Engineer: The target is an HPr family phosphocarrier protein from Enorma: MGTDGSCFATVTVRLPDGLHVALAYELAALIKTFDAKVSMRSWRREQAIRNGNDLLKLALRDGDSVDVSCSGSDAQALLDAVKGFLSGS

The starting nanobody, numbered sequentially along its chain, is: EVQLVESGGGLVQAGESLRLSCAASGSLDGALLSGWYRQPPGKQREGVAAILSRGQTFYAESVKGRFAISKANAKNTVYLQMNSLRPEDTAVYYCKVDTMDNEYWGQGTQVTVSS

Computed backbone of the complex, before any changes:
């Protein structure tokens, strides 16, 4: 990693039952693994993600488009992980 | 209630491999995530690798391609295979398990990589 920069992607959510409580907490636990911070924006809702409740506030449903911004030494790895979690890829 | 015990740490030369084990006192089937963290000398604890309940794995950029996390649910054990070790991998390594309500940490195992 040559840069502690920022990275960004727009992700289409592919979670048939949406980002419900159990998945939100699982994603929050995954995010804590990385030395990076993430914020997400869906429609008018934007959250810096520190816990599962922050994710629930976004009310993400299958098919939603979400903008994901990561910063920190693990920013790209975190971005890839969040994309994989939300989109199944 | 889950208790975690790490093992497999030690002193090795750069380029060598180690395998860490984390034995859990209860079933890991209910865990949302199991993972490994490390604390290098004089630095904050940082995440290394995670494995989700469904088996998906994730890695910090600094260890991608060198480390592999796995679990054996029948043994209630999480593993970290560490290949091509470097001096900067020197740290106390901690096992962590997250559930809906709690996070559980092991006591840590020292890994020292000399040049």

All structures and binding changes here are computed predictions, not measurements.

The first round is Leu33→Gly + Phe58→Gly. The binder's Leu33, in CDR1, rests on target Ala29 and Leu30, and its Phe58, in CDR2, on target Leu30 and Ala81. What happens?

Analyst: Predicted affinity falls, so the starting design remains the current lead. No reliable binding pose emerges. Glycine has no side chain, so the pair probably strips away the hydrophobic cover over target Leu30.

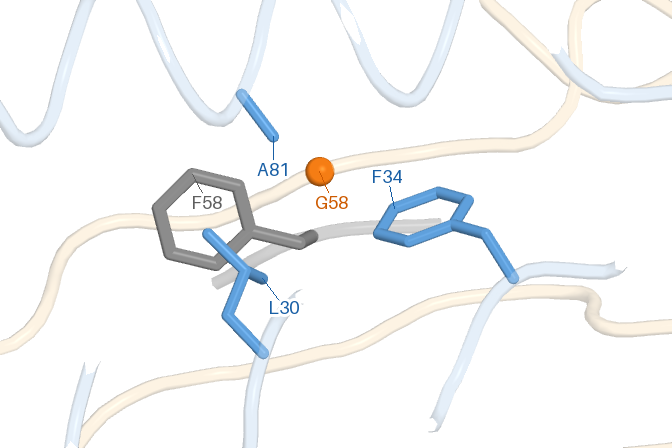
Phe58→Gly near target Leu30, Phe34 and Ala81, with the old side chain gray, the new residue orange and target residues blue. Throughout, dashed lines are the polar contacts of just the one model drawn; the text counts only contacts that most of the models share.

Engineer: What about Leu32→Ser + Ser53→Gly? Leu32 in CDR1 lies against target Tyr25 and Glu26, while Ser53 in CDR2 only grazes that glutamate.

Analyst: The variant scores about level with the current lead and is not kept. Ser32 touches the same residues, and the backbones of Gly53 and Arg54 hydrogen-bond to target Glu26. Binder Arg54 also meets target Leu23, and binder Glu103 forms a salt bridge with target Lys32. These added contacts bring no evident net benefit.

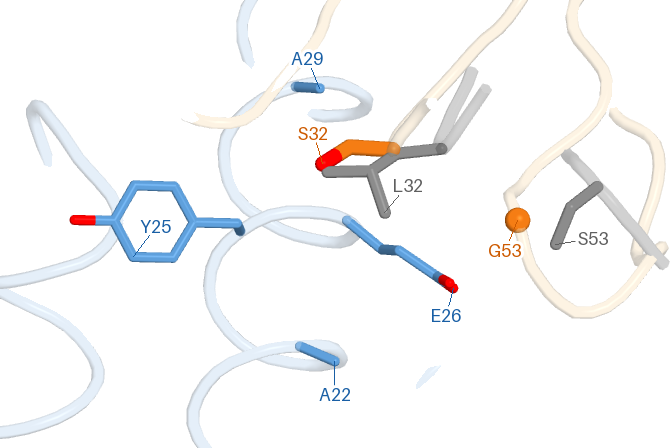
Leu32→Ser + Ser53→Gly beside target Ala22, Tyr25, Glu26 and Ala29.

Engineer: Next is Phe58→Tyr + Asp98→Glu. Phe58 covers target Leu30 and Ala81, and Asp98, in CDR3, touches target Ala29.

Analyst: Predicted affinity rises, and this becomes the current lead. Both residues keep those contacts, and Glu98 adds a salt bridge to target Lys32, as does binder Glu103. Binder Leu52 gains target Leu30, and the Ser53 backbone bonds to target Glu26. Glutamate's extra reach may suit the lysine, but either swap could be responsible.

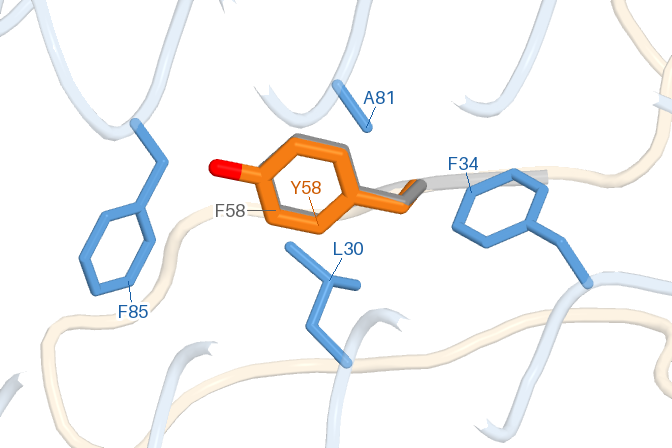
Phe58→Tyr among target Leu30, Phe34, Ala81 and Phe85.

Engineer: How does Arg54→Lys + Gln56→Lys fare? Both are in CDR2, where Arg54 has a salt bridge with target Glu26 and Gln56 has no lasting contact.

Analyst: It scores above the current lead and replaces it. Lys54 gives up the bridge, but Lys56 lies against target Ser89 and hydrogen-bonds to its backbone. The backbone of framework Glu61 also bonds to target Asp74. These new attachments may outweigh the lost bridge.

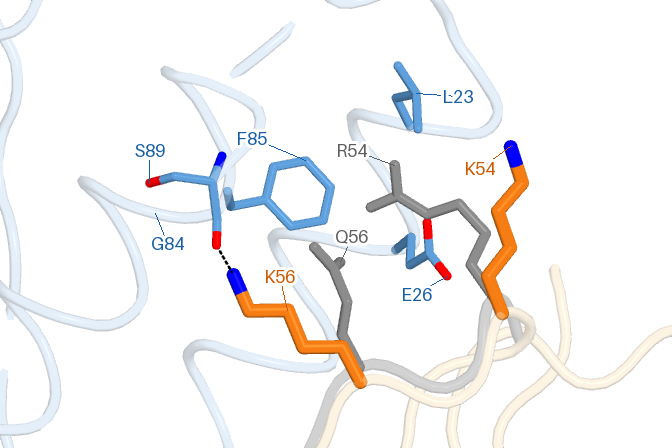
Arg54→Lys + Gln56→Lys with target Leu23, Glu26, Gly84, Phe85 and Ser89.

Engineer: And Ser53→Pro + Tyr59→Leu? Ser53 now hydrogen-bonds to target Glu26 through both backbone and side chain. Tyr59, in CDR2, brushes target Phe34 and Ala77.

Analyst: Predicted affinity falls sharply, so both are dropped. Pro53 touches target Glu26 without those bonds, and Leu59 has no stable contact. Binder Tyr37 and Glu61 lose their bonds to target Lys32 and Asp74, and Leu52 leaves target Glu26, although Leu33 gains target Thr33. Such scattered changes suggest a shifted fit, perhaps because proline constrains the loop.

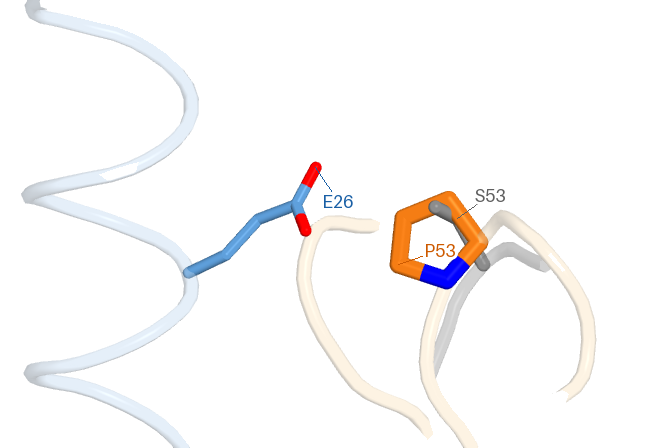
Ser53→Pro next to target Glu26.

Engineer: Take Ser53→Asp + Tyr58→Leu, changing the serine bonded to target Glu26 and the ring on target Leu30 and Ala81.

Analyst: That scores far below the current lead, which stays. Its pose is uncertain, so the new contacts are unknown. Aspartate might repel target Glu26, and leucine may cover less surface than the ring.

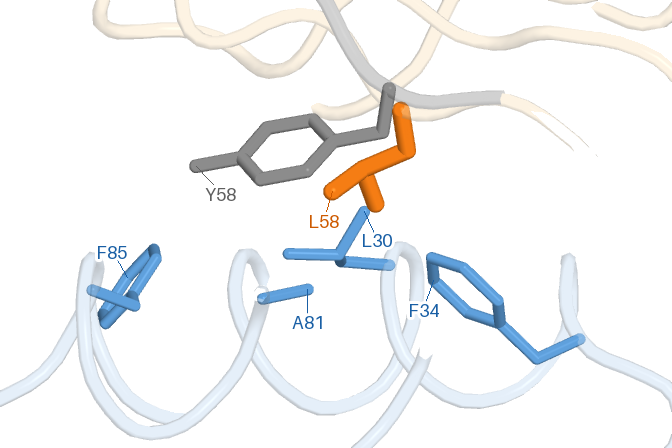
Tyr58→Leu overlaid on the earlier pose, with target Leu30, Phe34, Ala81 and Phe85.

Engineer: What of Leu52→Phe + Tyr58→Leu? Leu52, in CDR2, sits against target Glu26, Leu30 and Phe85, sharing Leu30 with binder Tyr58.

Analyst: There is a large fall in predicted affinity, and the pair is discarded. No dependable pose is found. Both positions remain hydrophobic, so shape probably matters here as well as greasiness.

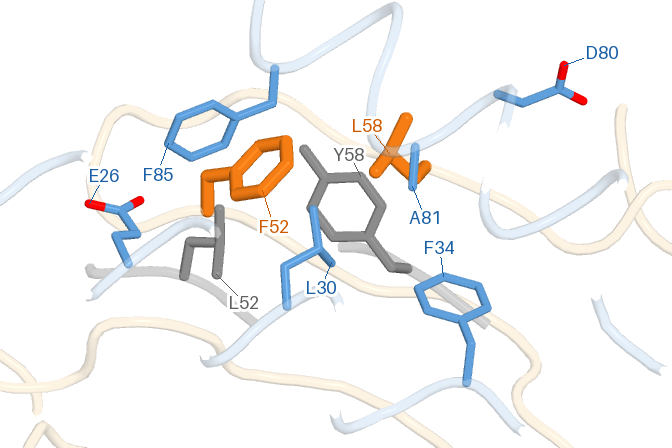
Leu52→Phe + Tyr58→Leu amid target Glu26, Leu30, Phe34, Asp80, Ala81 and Phe85.

Engineer: Now Lys56→Ser + Glu103→Trp. Lys56 bonds to target Ser89, and Glu103, in CDR3, pairs with target Lys32.

Analyst: The variant scores far below the current lead and is set aside. It cannot be placed with confidence. Serine may be too short to reach target Ser89, while tryptophan replaces a complementary charge with bulk.

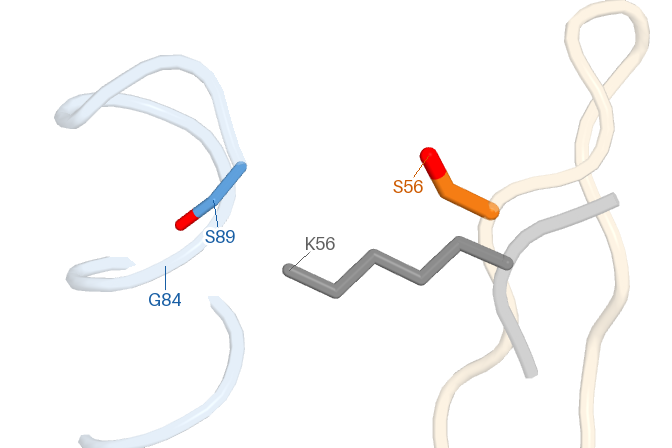
Lys56→Ser near target Gly84 and Ser89.

Engineer: How about Leu32→Gln + Lys56→Arg? Leu32 leans on target Tyr25 and Glu26, and Lys56 on target Ser89.

Analyst: Predicted affinity falls steeply, leaving the current lead in place. The pose is unresolved. Arginine keeps the charge but may fit differently. Glutamine could also be at fault, though polarity alone is a weak explanation, since Ser32 is tolerated in the second round.

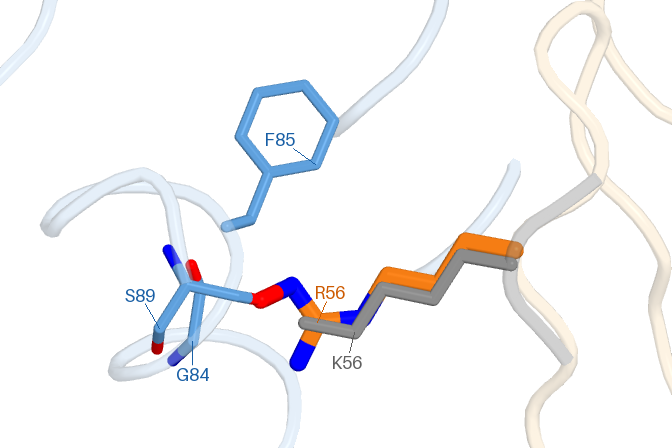
Lys56→Arg beside target Gly84, Phe85 and Ser89.

Engineer: Then Tyr58→Phe + Glu98→Asp, restoring two starting residues. Tyr58 contacts target Leu30 and Ala81, while Glu98 touches target Ala29 and bridges to Lys32.

Analyst: This scores far below the current lead, so Tyr58 and Glu98 stay. The packing survives, but neither Asp98 nor binder Glu103 bridges to target Lys32. Weaker charge pairing may contribute, as may the missing tyrosine hydroxyl.

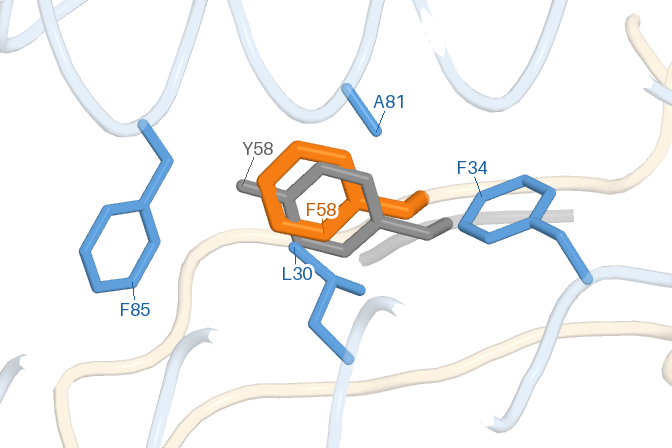
Tyr58→Phe with target Leu30, Phe34, Ala81 and Phe85.

Engineer: What does Leu33→Ser + Tyr58→Phe do? Leu33 covers target Ala29 and Leu30, and Tyr58 covers target Leu30 and Ala81.

Analyst: Predicted affinity falls a long way, and neither swap is kept. There is no trustworthy pose. A small polar serine probably covers that hydrophobic stretch of helix poorly, though its effect cannot be separated from the ring change.

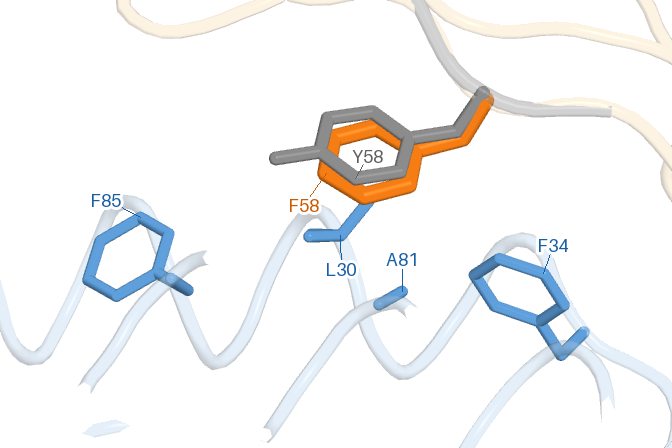
Tyr58→Phe superimposed on the earlier pose, near target Leu30, Phe34, Ala81 and Phe85.

Engineer: Consider Leu52→Glu + Tyr59→Met. Leu52 meets target Glu26, Leu30 and Phe85, whereas Tyr59 only skims target Phe34 and Ala77.

Analyst: The current lead holds, with this variant scoring far below it. No clear binding arrangement appears. A likely difficulty is putting a negative charge against hydrophobic residues and next to the target's own Glu26.

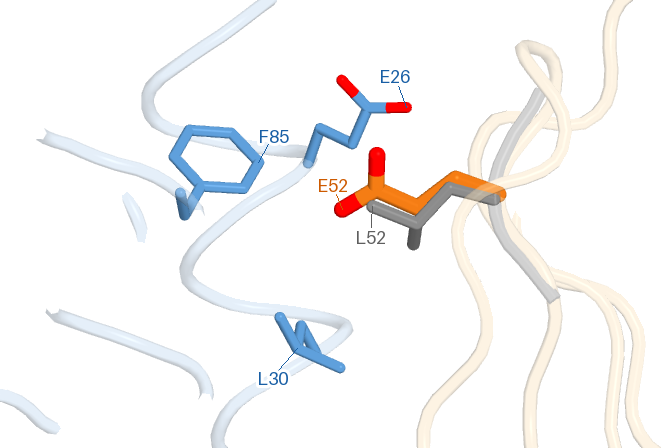
Leu52→Glu placed on the earlier pose, with target Glu26, Leu30 and Phe85.

Engineer: And Leu33→Ile + Leu52→Ser? The first leucine touches target Ala29 and Leu30, the second target Glu26, Leu30 and Phe85.

Analyst: Predicted affinity is essentially unchanged, and the current lead stays. Ile33 keeps its partners and adds target Glu26. Ser52 hardly reaches that glutamate, and binder Ser53 loses its hydrogen bonds to it. Isoleucine may compensate for the losses, but in this combination neither Leu52 nor those bonds appear essential.

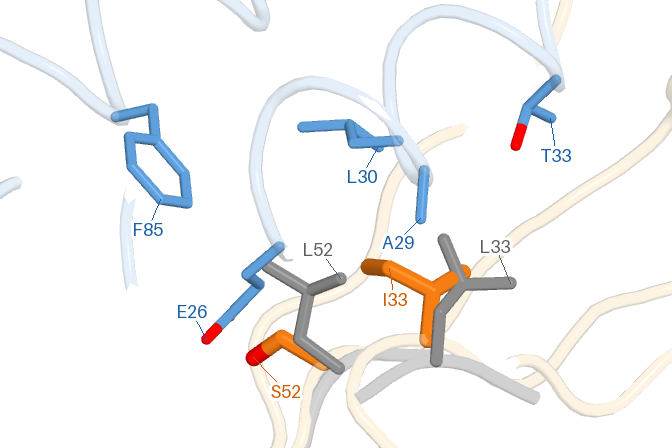
Leu33→Ile + Leu52→Ser against target Glu26, Ala29, Leu30, Thr33 and Phe85.

Engineer: Next comes Ser53→Ala + Tyr58→Phe. Ser53 bonds to target Glu26, and Tyr58 rests on target Leu30 and Ala81.

Analyst: It scores far below the current lead and is dropped. Ala53 keeps only the backbone bond, and Phe58 keeps the packing. Binder Glu61 loses target Asp74, while Tyr37 gains target Thr33 and Lys56 bonds to the backbone of target Gly84. Since the previous round tolerates losing the serine's bonds, suspicion falls on the tyrosine hydroxyl, although the contacts show no role for it.

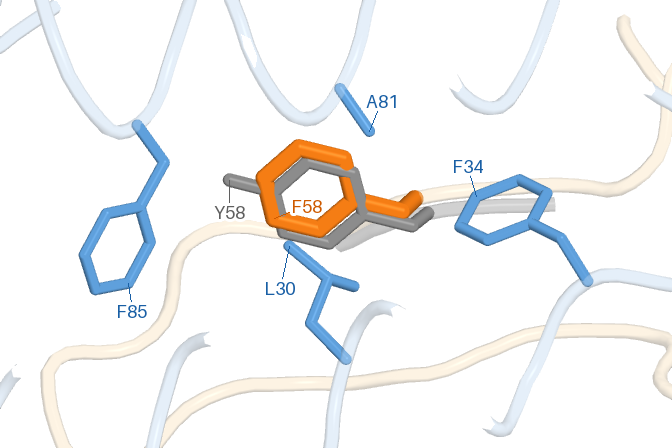
Tyr58→Phe beside target Leu30, Phe34, Ala81 and Phe85.

Engineer: What about Ser34→Leu + Thr57→Ala, in CDR1 and CDR2 respectively? Neither old residue has a persistent target contact.

Analyst: Predicted affinity rises, making this the current lead. Neither new residue engages the target, so contacts do not explain the gain. The swaps might help position their binder neighbours, Leu33 and Tyr58.

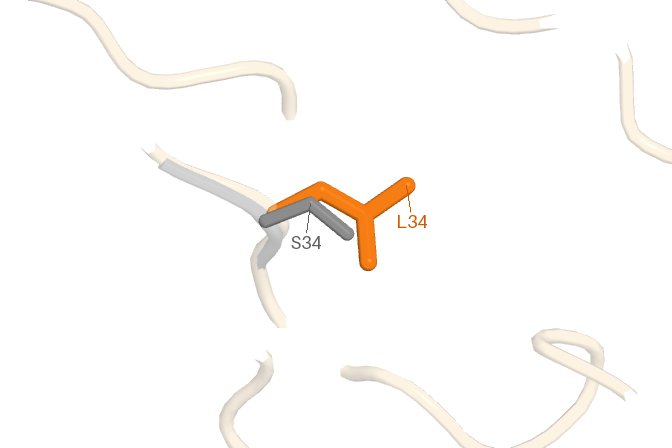
Ser34→Leu, with no target residue close enough to draw.

Engineer: Now Leu34→Val + Glu98→Asp. Leu34 has no regular target partner, while Glu98 contacts target Ala29 and pairs with Lys32.

Analyst: The pair scores below the current lead and is not adopted. Val34 stays off the target, and Asp98 keeps both the packing and the salt bridge, so no lost contact accounts for the result. Bridge geometry or packing within the binder may be poorer.

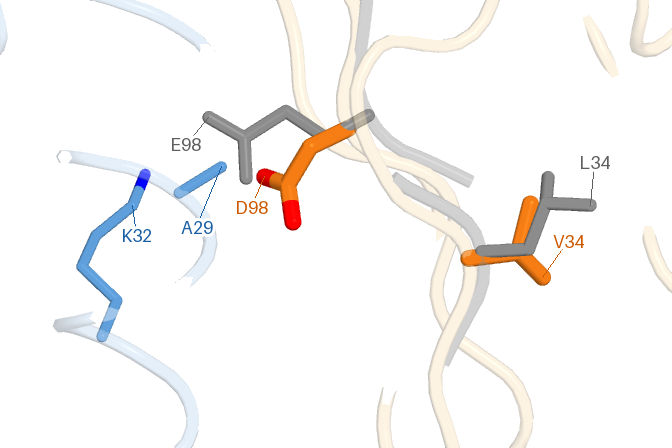
Leu34→Val + Glu98→Asp with target Ala29 and Lys32.

Engineer: How does Leu33→Phe + Leu52→Val do? Both leucines touch target Leu30, with Leu33 also on target Ala29 and Leu52 on target Glu26 and Phe85.

Analyst: Predicted affinity falls heavily, and both leucines stay. No convincing pose emerges. Given that the smaller Ser52 is tolerated alongside Ile33, crowding by Phe33 is plausible, though valine's branching could also matter.

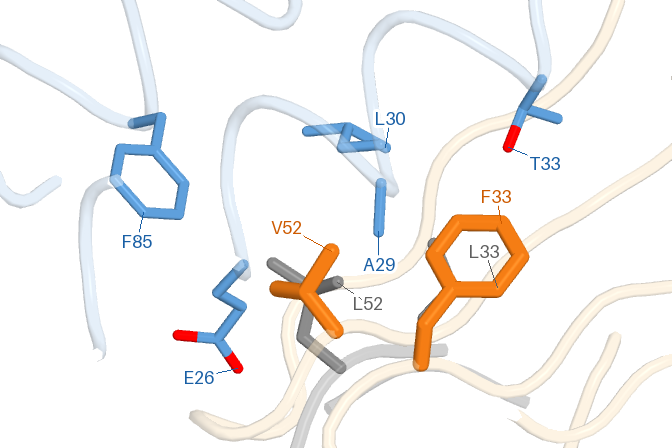
Leu33→Phe + Leu52→Val overlaid on the earlier pose, with target Glu26, Ala29, Leu30, Thr33 and Phe85.

Engineer: Take Leu52→Phe + Tyr58→Phe. Leu52 lies on target Glu26, Leu30 and Phe85, and Tyr58 on target Leu30 and Ala81.

Analyst: That scores far below the current lead, which is retained. Its placement is uncertain. Phe52 may be too bulky, but both rounds containing it also remove Tyr58, so its own cost is unknown.

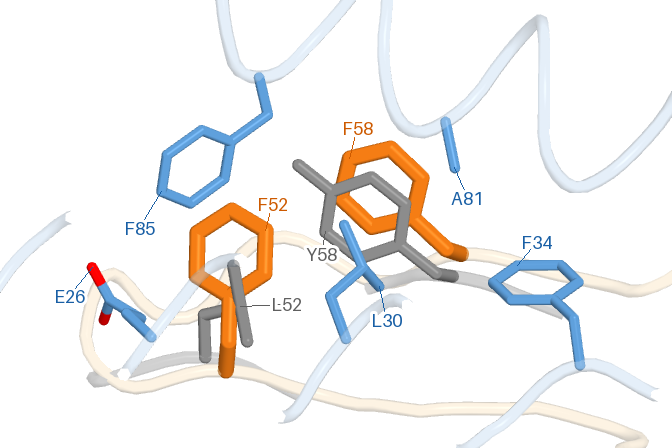
Leu52→Phe + Tyr58→Phe among target Glu26, Leu30, Phe34, Ala81 and Phe85.

Engineer: And Leu33→Asn + Glu103→Asp? Leu33 sits on target Ala29 and Leu30, and Glu103 bridges to target Lys32.

Analyst: Predicted affinity falls greatly, so neither is carried forward. The pose is too uncertain to read. Asparagine would put a polar amide on a hydrophobic patch, and aspartate may reach the lysine less easily.

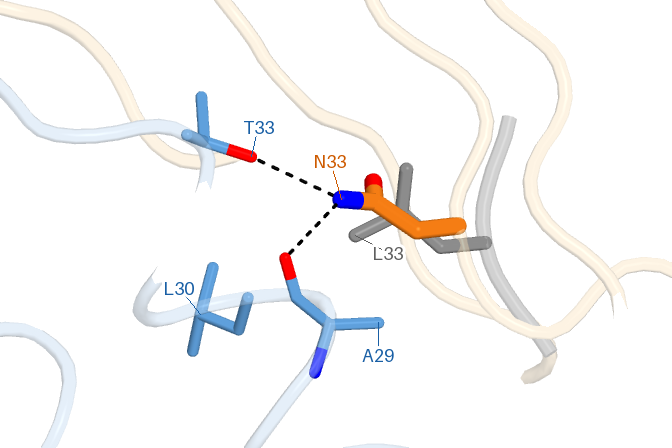
Leu33→Asn near target Ala29, Leu30 and Thr33.

Engineer: Which design is best overall?

Analyst: The one carrying Ser34→Leu + Arg54→Lys + Gln56→Lys + Thr57→Ala + Phe58→Tyr + Asp98→Glu. It scores far above the start, with a confidently predicted interface: EVQLVESGGGLVQAGESLRLSCAASGSLDGALLLGWYRQPPGKQREGVAAILSKGKAYYAESVKGRFAISKANAKNTVYLQMNSLRPEDTAVYYCKVETMDNEYWGQGTQVTVSS

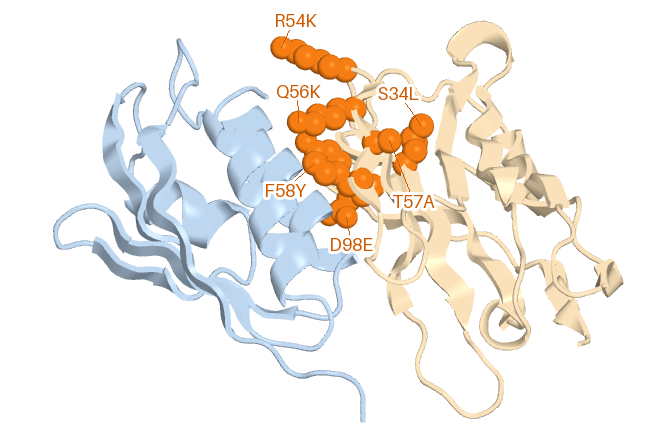
The final complex, with the target pale blue, the binder pale orange and side chains that differ from the start as orange spheres.

Engineer: What does this target want from a binder?

Analyst: Every swap comes paired, so individual preferences are inferences. The predictions favor hydrophobic cover over target Ala29, Leu30 and Ala81, supplied by leucine, or perhaps isoleucine, at binder position 33 and tyrosine at 58. Binder Leu52 extends that cover to target Phe85 but seems more negotiable. Binder Leu32 and Met100 rest on target Tyr25.

Around this patch, they favor glutamates at binder positions 98 and 103 facing target Lys32, whose backbone bonds to framework Tyr37, and lysine at 56 reaching target Ser89. Binder Ser53 bonds to target Glu26, and the binder's Leu34 and Ala57 are favored together without direct contact.

They disfavor combinations that replace binder Tyr58 or Lys56, shorten either CDR3 glutamate, put glycine, polar or aromatic residues at 33, add a ring at 52 or proline at 53, or bring an acid close to target Glu26.